The starting design is an 81-residue minibinder that lays its second and third helices against a nuclear transport factor 2 family protein from Pseudomonadota. All structures and binding outcomes here are predictions, with no affinity measurements behind them.

Target sequence: MSVEQNTAAEVKRTIERLIQAATTFDLDALEQIYHDDLKVFMIDNQGQTLVADKTVINAMFQSKRDNKEPALNTWADIHNIDASQDKAHVLISRKAKFLALEQLYILSIDLIKTGENWQVLREVISPRPHLEQAA

Starting binder sequence: NERFLRRFRREMRRVRSREDAVRLLFRFADRLKRRGARRGDEDAEDLVFRIIRPMMRIFQRVARRIDRRSARRDARPDRSD

The two are predicted to dock like this:
Amino acid sequence: MSVEQNTAAEVKRTIERLIQAATTFDLDALEQIYHDDLKVFMIDNQGQTLVADKTVINAMFQSKRDNKEPALNTWADIHNIDASQDKAHVLISRKAKFLALEQLYILSIDLIKTGENWQVLREVISPRPHLEQAA
Amino acid sequence: NERFLRRFRREMRRVRSREDAVRLLFRFADRLKRRGARRGDEDAEDLVFRIIRPMMRIFQRVARRIDRRSARRDARPDRSD
């Protein structure tokens, strides 16, 4: 198995573990998957941005667990994985209730390999038009 | 909504730790999200985002102030993280 094929497979497994952990609020797994310098950018339809760091993202998942919120939607569609030896990018669609309503989102995810582990360093999250929600 | 933000700003000024600031942030955010969920329309989603965004800026300013005070008291010259 080539290094490139093995690297992309590792990144895909990391994304799958992230989805499992995020949808079930598995804080221990999220701590391992999120880089300490994590930044998550959420962008609205008008281009305005909200930025959260790892502390805020961890607290969001902690709050959902404490409130006993139901597991998030696990639906995901990976559009592309670009992986090199120590950096990767994933383009993925998800359905998620990040704010008040469950919406379809596109996520641009940057990962970095530190030692033997892939970690998520950055996410950019944008609403994706849906037929029922398009105006 | 200006009343909502004024109350958030007032309470955020009183917190002394990053942990308390984060708890306060999500207490207010959850309240706002629940209001938006009851409306259930795209205008509600935009409204929630518009109010959460300045809430995050207020939180981040307070959190940085708390972190700077803690760093000055706890600085260690040979730390690498």

Residues are the binder's unless assigned to the target. Helix 2 runs along the target helix bearing V56, A59 and M60, while helix 3 covers the target strands around M42 and L50 and reaches the target loop at L99 to L101. Each mutant is built on the current lead, initially the starting design.

The first mutant combines A37W and E45W. A37 grazes target A100, while E45 packs against target L99, L101 and Q103 and hydrogen-bonds to the loop backbone. Predicted association is strongly disfavored relative to the current lead. No reliable pose emerges. Two indole rings may crowd the loop, though neither can be blamed alone.

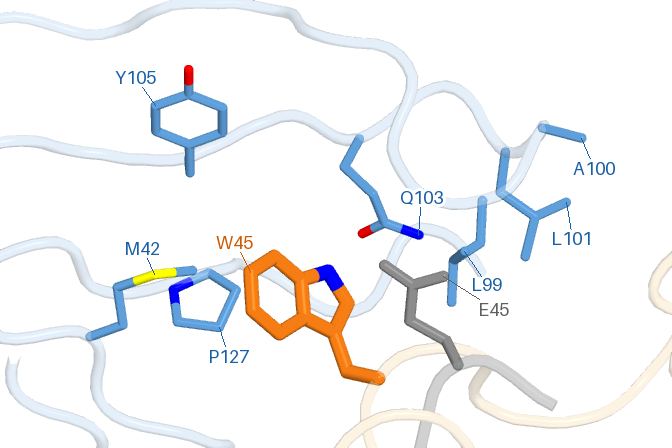
E45W near target L99, A100, L101 and Q103, with the old side chain gray, the new one orange and target residues blue. Each close-up shows one of several predicted models, with close polar atoms joined by dashes; some don't hold up in repeat predictions, and the text doesn't count them.

R50Y and F59Q come next, both on helix 3, where R50 brushes target Q46 and F59 rests on target V56. Predicted binding falls sharply, and the binder cannot be placed with confidence. Losing the aromatic cover over that valine is a plausible cause, but R50Y may contribute.

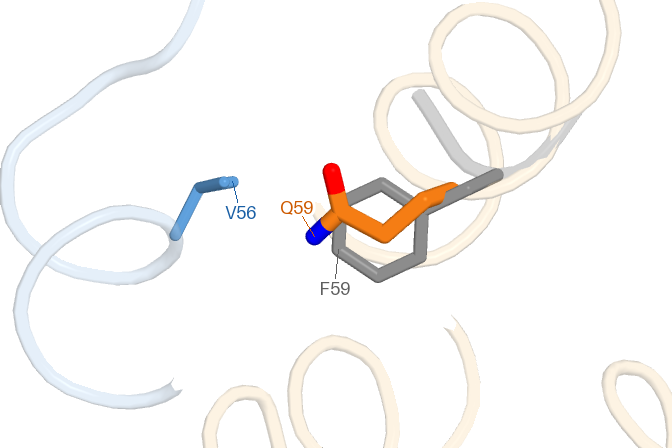
F59Q beside target V56.

F49Y adds a hydroxyl to a ring nestled among target M42, D44, Q48, T49, L50 and L99. It seems highly unfavorable to modelled binding. No dependable pose results, perhaps because this partly hydrophobic site cannot accommodate a polar tip on the ring.

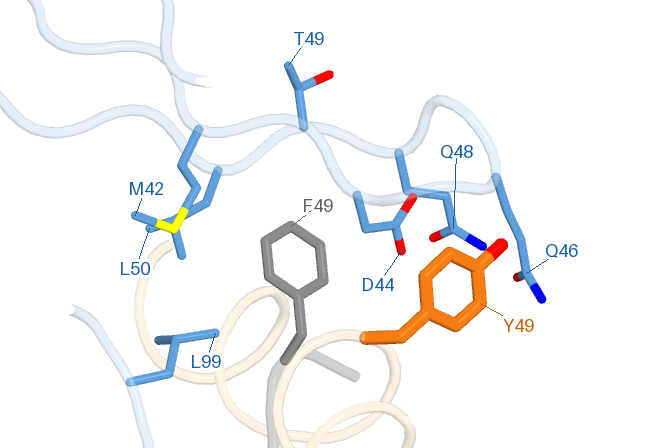
F49Y, overlaid on the earlier pose, among target M42, D44, L50 and L99.

K33F replaces a helix 2 lysine that lies against target L99. This mutant's computed association is far weaker than the current lead's, and its placement is uncertain. A rigid ring may fit poorly where a slender, flexible chain can touch the leucine and keep its charge solvated.

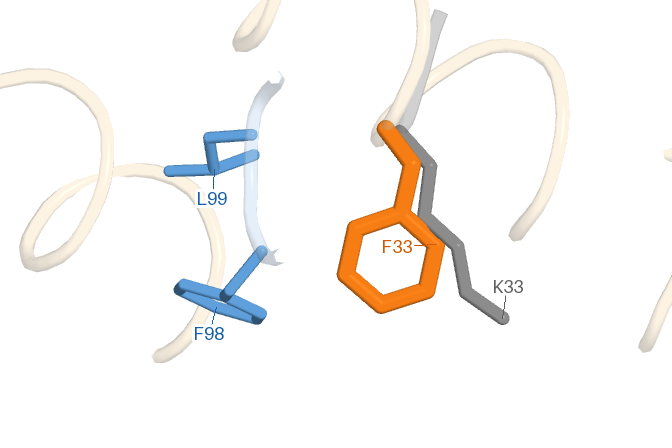
K33F next to target F98 and L99.

F59Y adds a hydroxyl to the ring that covers target V56. Predicted binding rises markedly, and this mutant becomes the current lead. Tyrosine keeps the valine contact, while M56 loses its packing on target L50. These contacts do not explain so large a gain.

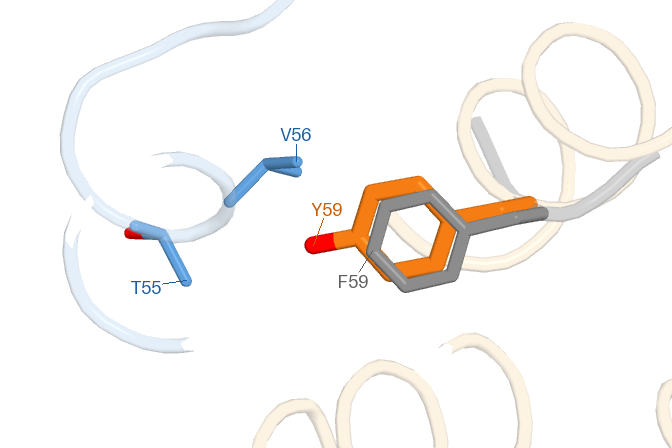
F59Y beside target T55 and V56.

R53W replaces an arginine that packs against target Q48 and T49, hydrogen-bonding to the former and to the backbone of the latter. It appears very unfavorable to predicted binding. Tryptophan settles on target D44 and L50, and the pose shifts. M56 and R57 gain strand contacts, but V22 leaves target A59, and K33 and E45 leave target L99. The arginine's hydrogen bonds probably help keep the helices in register.

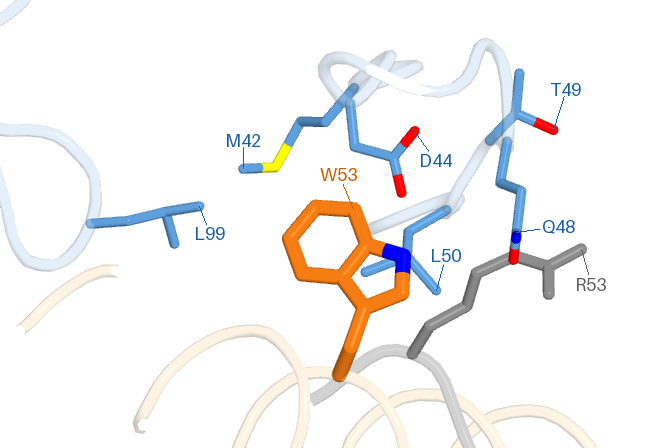
R53W among target D44, Q48, T49 and L50.

R18Q and V22I alter a salt bridge to target D53 and a valine touching target V56 and A59. Modelled association is heavily disfavored against the current lead, with no trustworthy pose. Either the lost charge or the added bulk could be responsible.

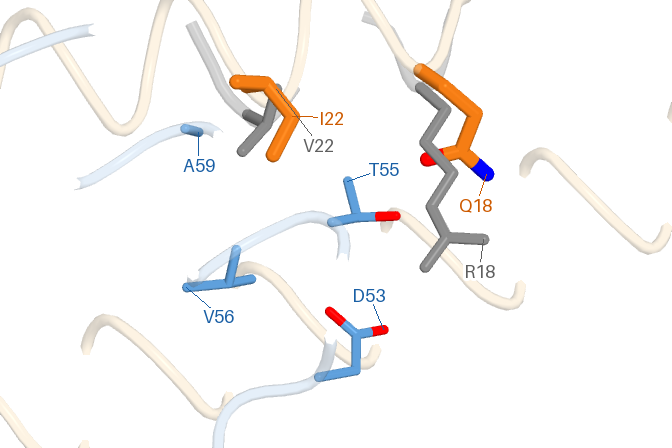
R18Q and V22I, overlaid on the earlier pose, near target D53, T55, V56 and A59.

G40E adds a side chain in the loop between helices 2 and 3, where glycine skims target L101. Predicted binding stays about level, and the substitution is not retained. Glutamate also only skims the leucine, and I52 gains packing on target L50. The new charge presumably stays in solvent.

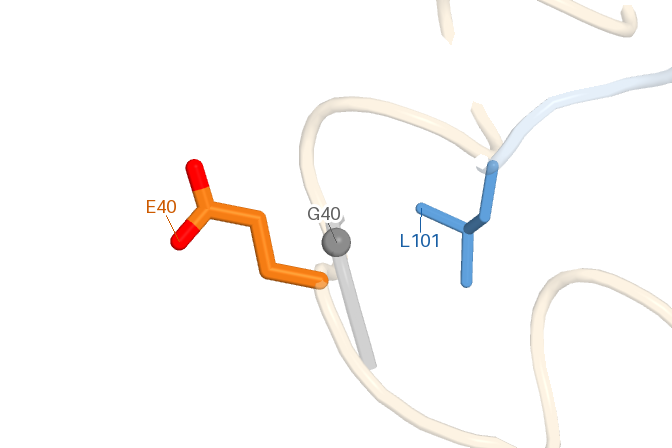
G40E near target L101.

K33R is paired with D41E. K33 touches target L99 and lies near the like charge of target K64, while D41 grazes target L101. Together they seem unfavorable to computed binding. R33 keeps both neighbors and adds a salt bridge to target E69, and E41 packs on target L101. The added contacts leave the decline unexplained.

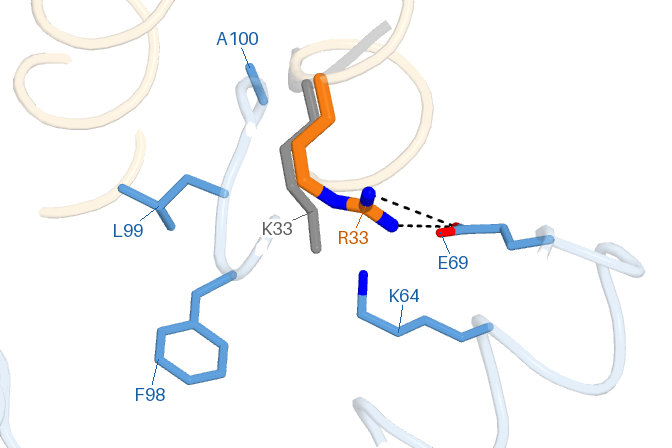
K33R among target K64, E69, F98 and L99.

R18M and D41E change the salt-bridge partner of target D53 and, again, the aspartate near target L101. Predicted association is much less favorable than for the current lead. E41 packs on the leucine, but M18 finds no lasting contact. Both mutants lacking R18 fare very poorly, suggesting that its charge matters, although each carries a second substitution.

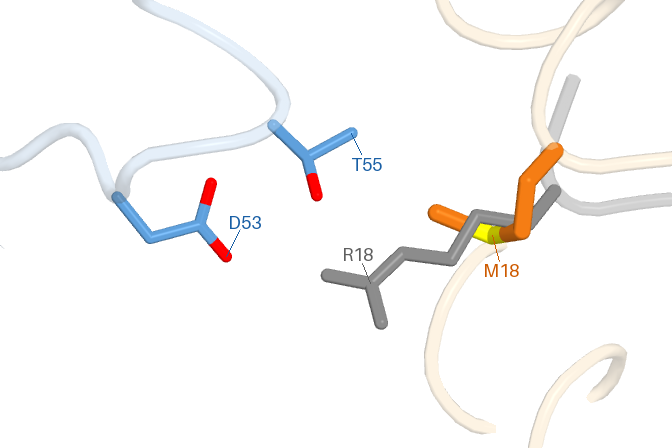
R18M near target D53 and T55.

G40I returns to the glycine at the edge of target L101. Expected binding goes down. Isoleucine makes no persistent target contact, and since glutamate is tolerated here, its branched, hydrophobic shape may suit the binder's loop poorly.

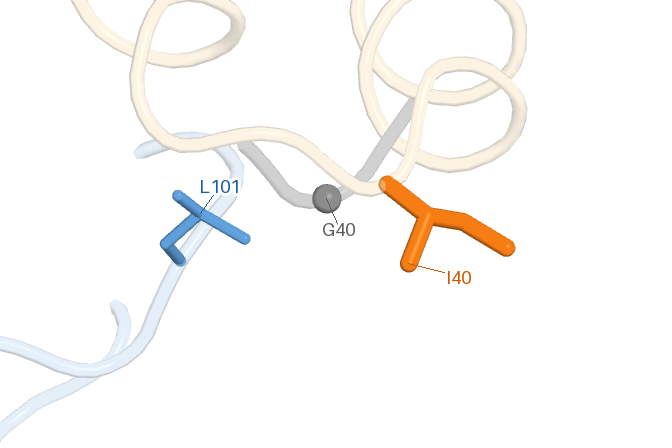
G40I near target L101.

L25A shortens a helix 2 leucine in marginal contact with target V56. It appears severely detrimental to predicted binding, leaving no convincing pose. So light a contact hardly accounts for this, and the leucine may instead support the packing of the binder's own helices.

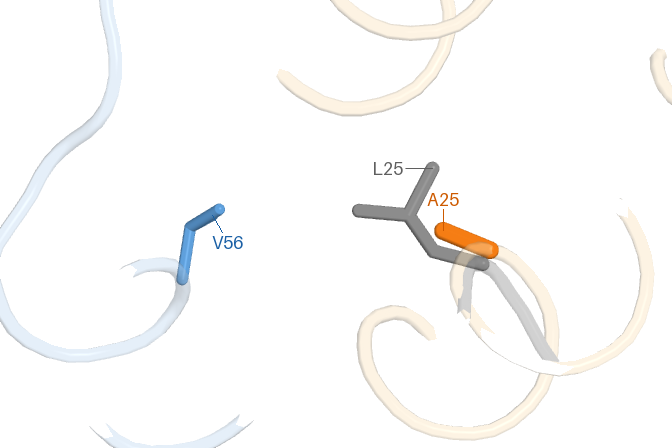
L25A near target V56.

F49R puts a charge in place of the ring lodged between the target strands and target L99. Computed association is strongly disfavored relative to the current lead, and no firm placement is found. Together with the tyrosine result, this suggests that the site needs a nonpolar occupant.

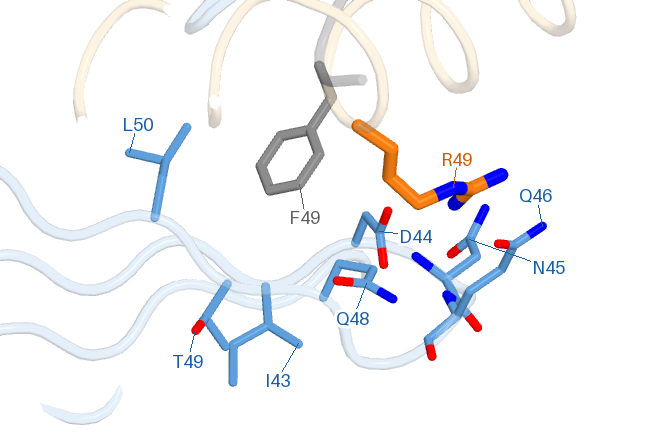
F49R, overlaid on the earlier pose, among target I43, D44, Q48, T49 and L50.

E45N shortens and neutralizes the residue that packs on target L99, L101 and Q103 and bonds to the backbone of target A100 and L101. Predicted binding goes up, making this the current lead, with F59Y retained. Asparagine keeps the leucine contacts and backbone bonds and now hydrogen-bonds to target Q103. K33 also bonds to the backbone of target F98, and A44 packs on target L101. The compact amide probably lets the loop sit closer.

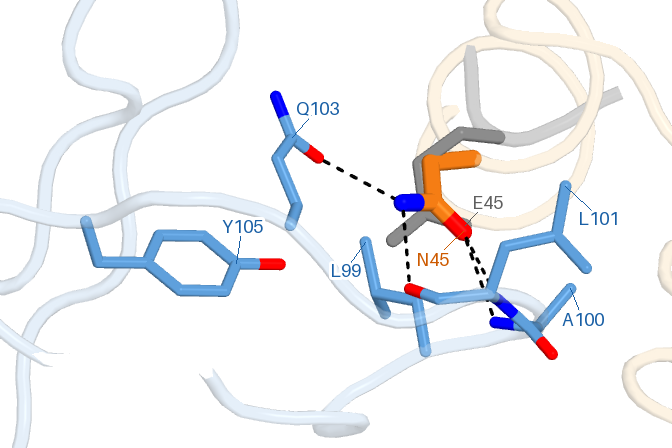
E45N among target L99, A100, L101 and Q103.

A37N replaces an alanine lightly touching target A100 and L101. It seems inconsequential for modelled binding and is not carried forward. N37 hydrogen-bonds to the backbone of target A100, and V48 reaches target L99. At this rim, the new bond may merely replace one to water.

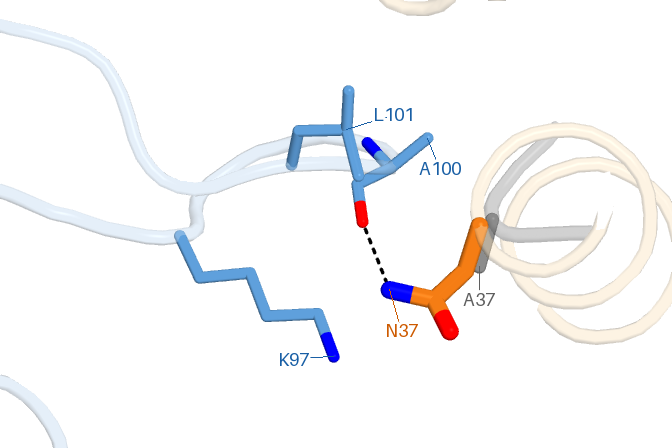
A37N near target K97, A100 and L101.

V22A and F26V trim helix 2, where V22 touches target A59 and F26 spans target V56, A59, M60 and S63. Predicted association is favored over the current lead, which this mutant replaces. A22 now meets target T55 and V56, and V26 keeps target A59 and M60. R18, I52 and M56 gain packing on target T55, L50 and V51, respectively. D30 loses its bond to target N67, and K33 moves away from target K64. Smaller side chains may let the helices seat more snugly, but the credit belongs to the pair.

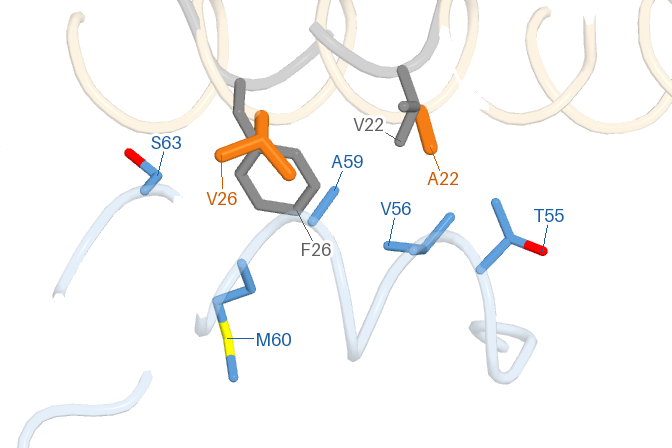
V22A and F26V facing target T55, V56, A59, M60 and S63.

L32A shortens a helix 2 residue with no sustained target contact. Predicted binding is essentially unchanged, so leucine stays. Alanine likewise makes no stable contact, consistent with a position outside the interface.

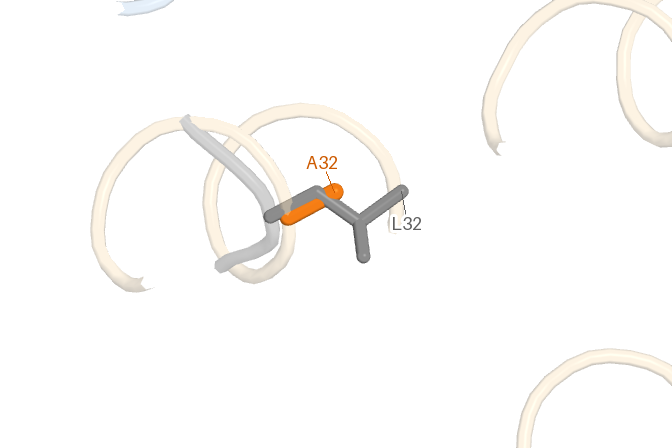
L32A, with no target residue close enough to draw.

N45M replaces the amide that touches target L99 and L101 and bonds to the loop backbone and target Q103. It appears unfavorable to predicted binding. Methionine packs on target F98, L99, L101 and Q103 but forms none of those hydrogen bonds. A37, V48 and F49 gain loop contacts, while R18, K33 and A44 lose those with target T55, F98 and L101, respectively. Extra hydrophobic packing apparently cannot replace the polar interactions.

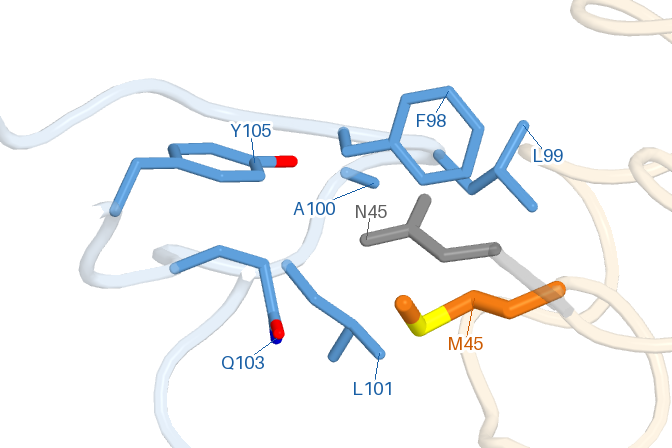
N45M among target F98, L99, L101 and Q103.

The best design overall carries V22A, F26V, E45N and F59Y. Its predicted binding is far better than that of the starting design, and its interface is modelled with confidence. In this complex Y59 also hydrogen-bonds to target D53, a possible use for its hydroxyl.

Final binder sequence: NERFLRRFRREMRRVRSREDAARLLVRFADRLKRRGARRGDEDANDLVFRIIRPMMRIYQRVARRIDRRSARRDARPDRSD

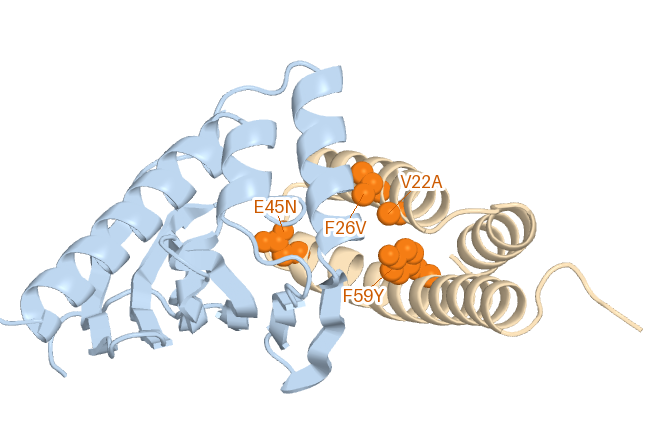
The final complex, with the target pale blue, the binder pale orange and side chains that differ from the start as orange spheres.

For this target, the predictions favor phenylalanine at 49 between the strands and target L99, with R53 hydrogen-bonding along the strand edge. They favor a short, neutral amide at 45 for the target loop and tyrosine at 59 over target V56. On helix 2, they favor small hydrophobic residues at 22 and 26 together, leucine at 25, lysine at 33 and, less certainly, a positive charge at 18 opposite target D53. They disfavor polar groups at 49, aromatic rings at 33 or 53, methionine at 45 and isoleucine at 40. Extra contacts at the rim bring no predicted gain in these mutants, whereas a close fit that preserves the central hydrogen bonds appears to serve best.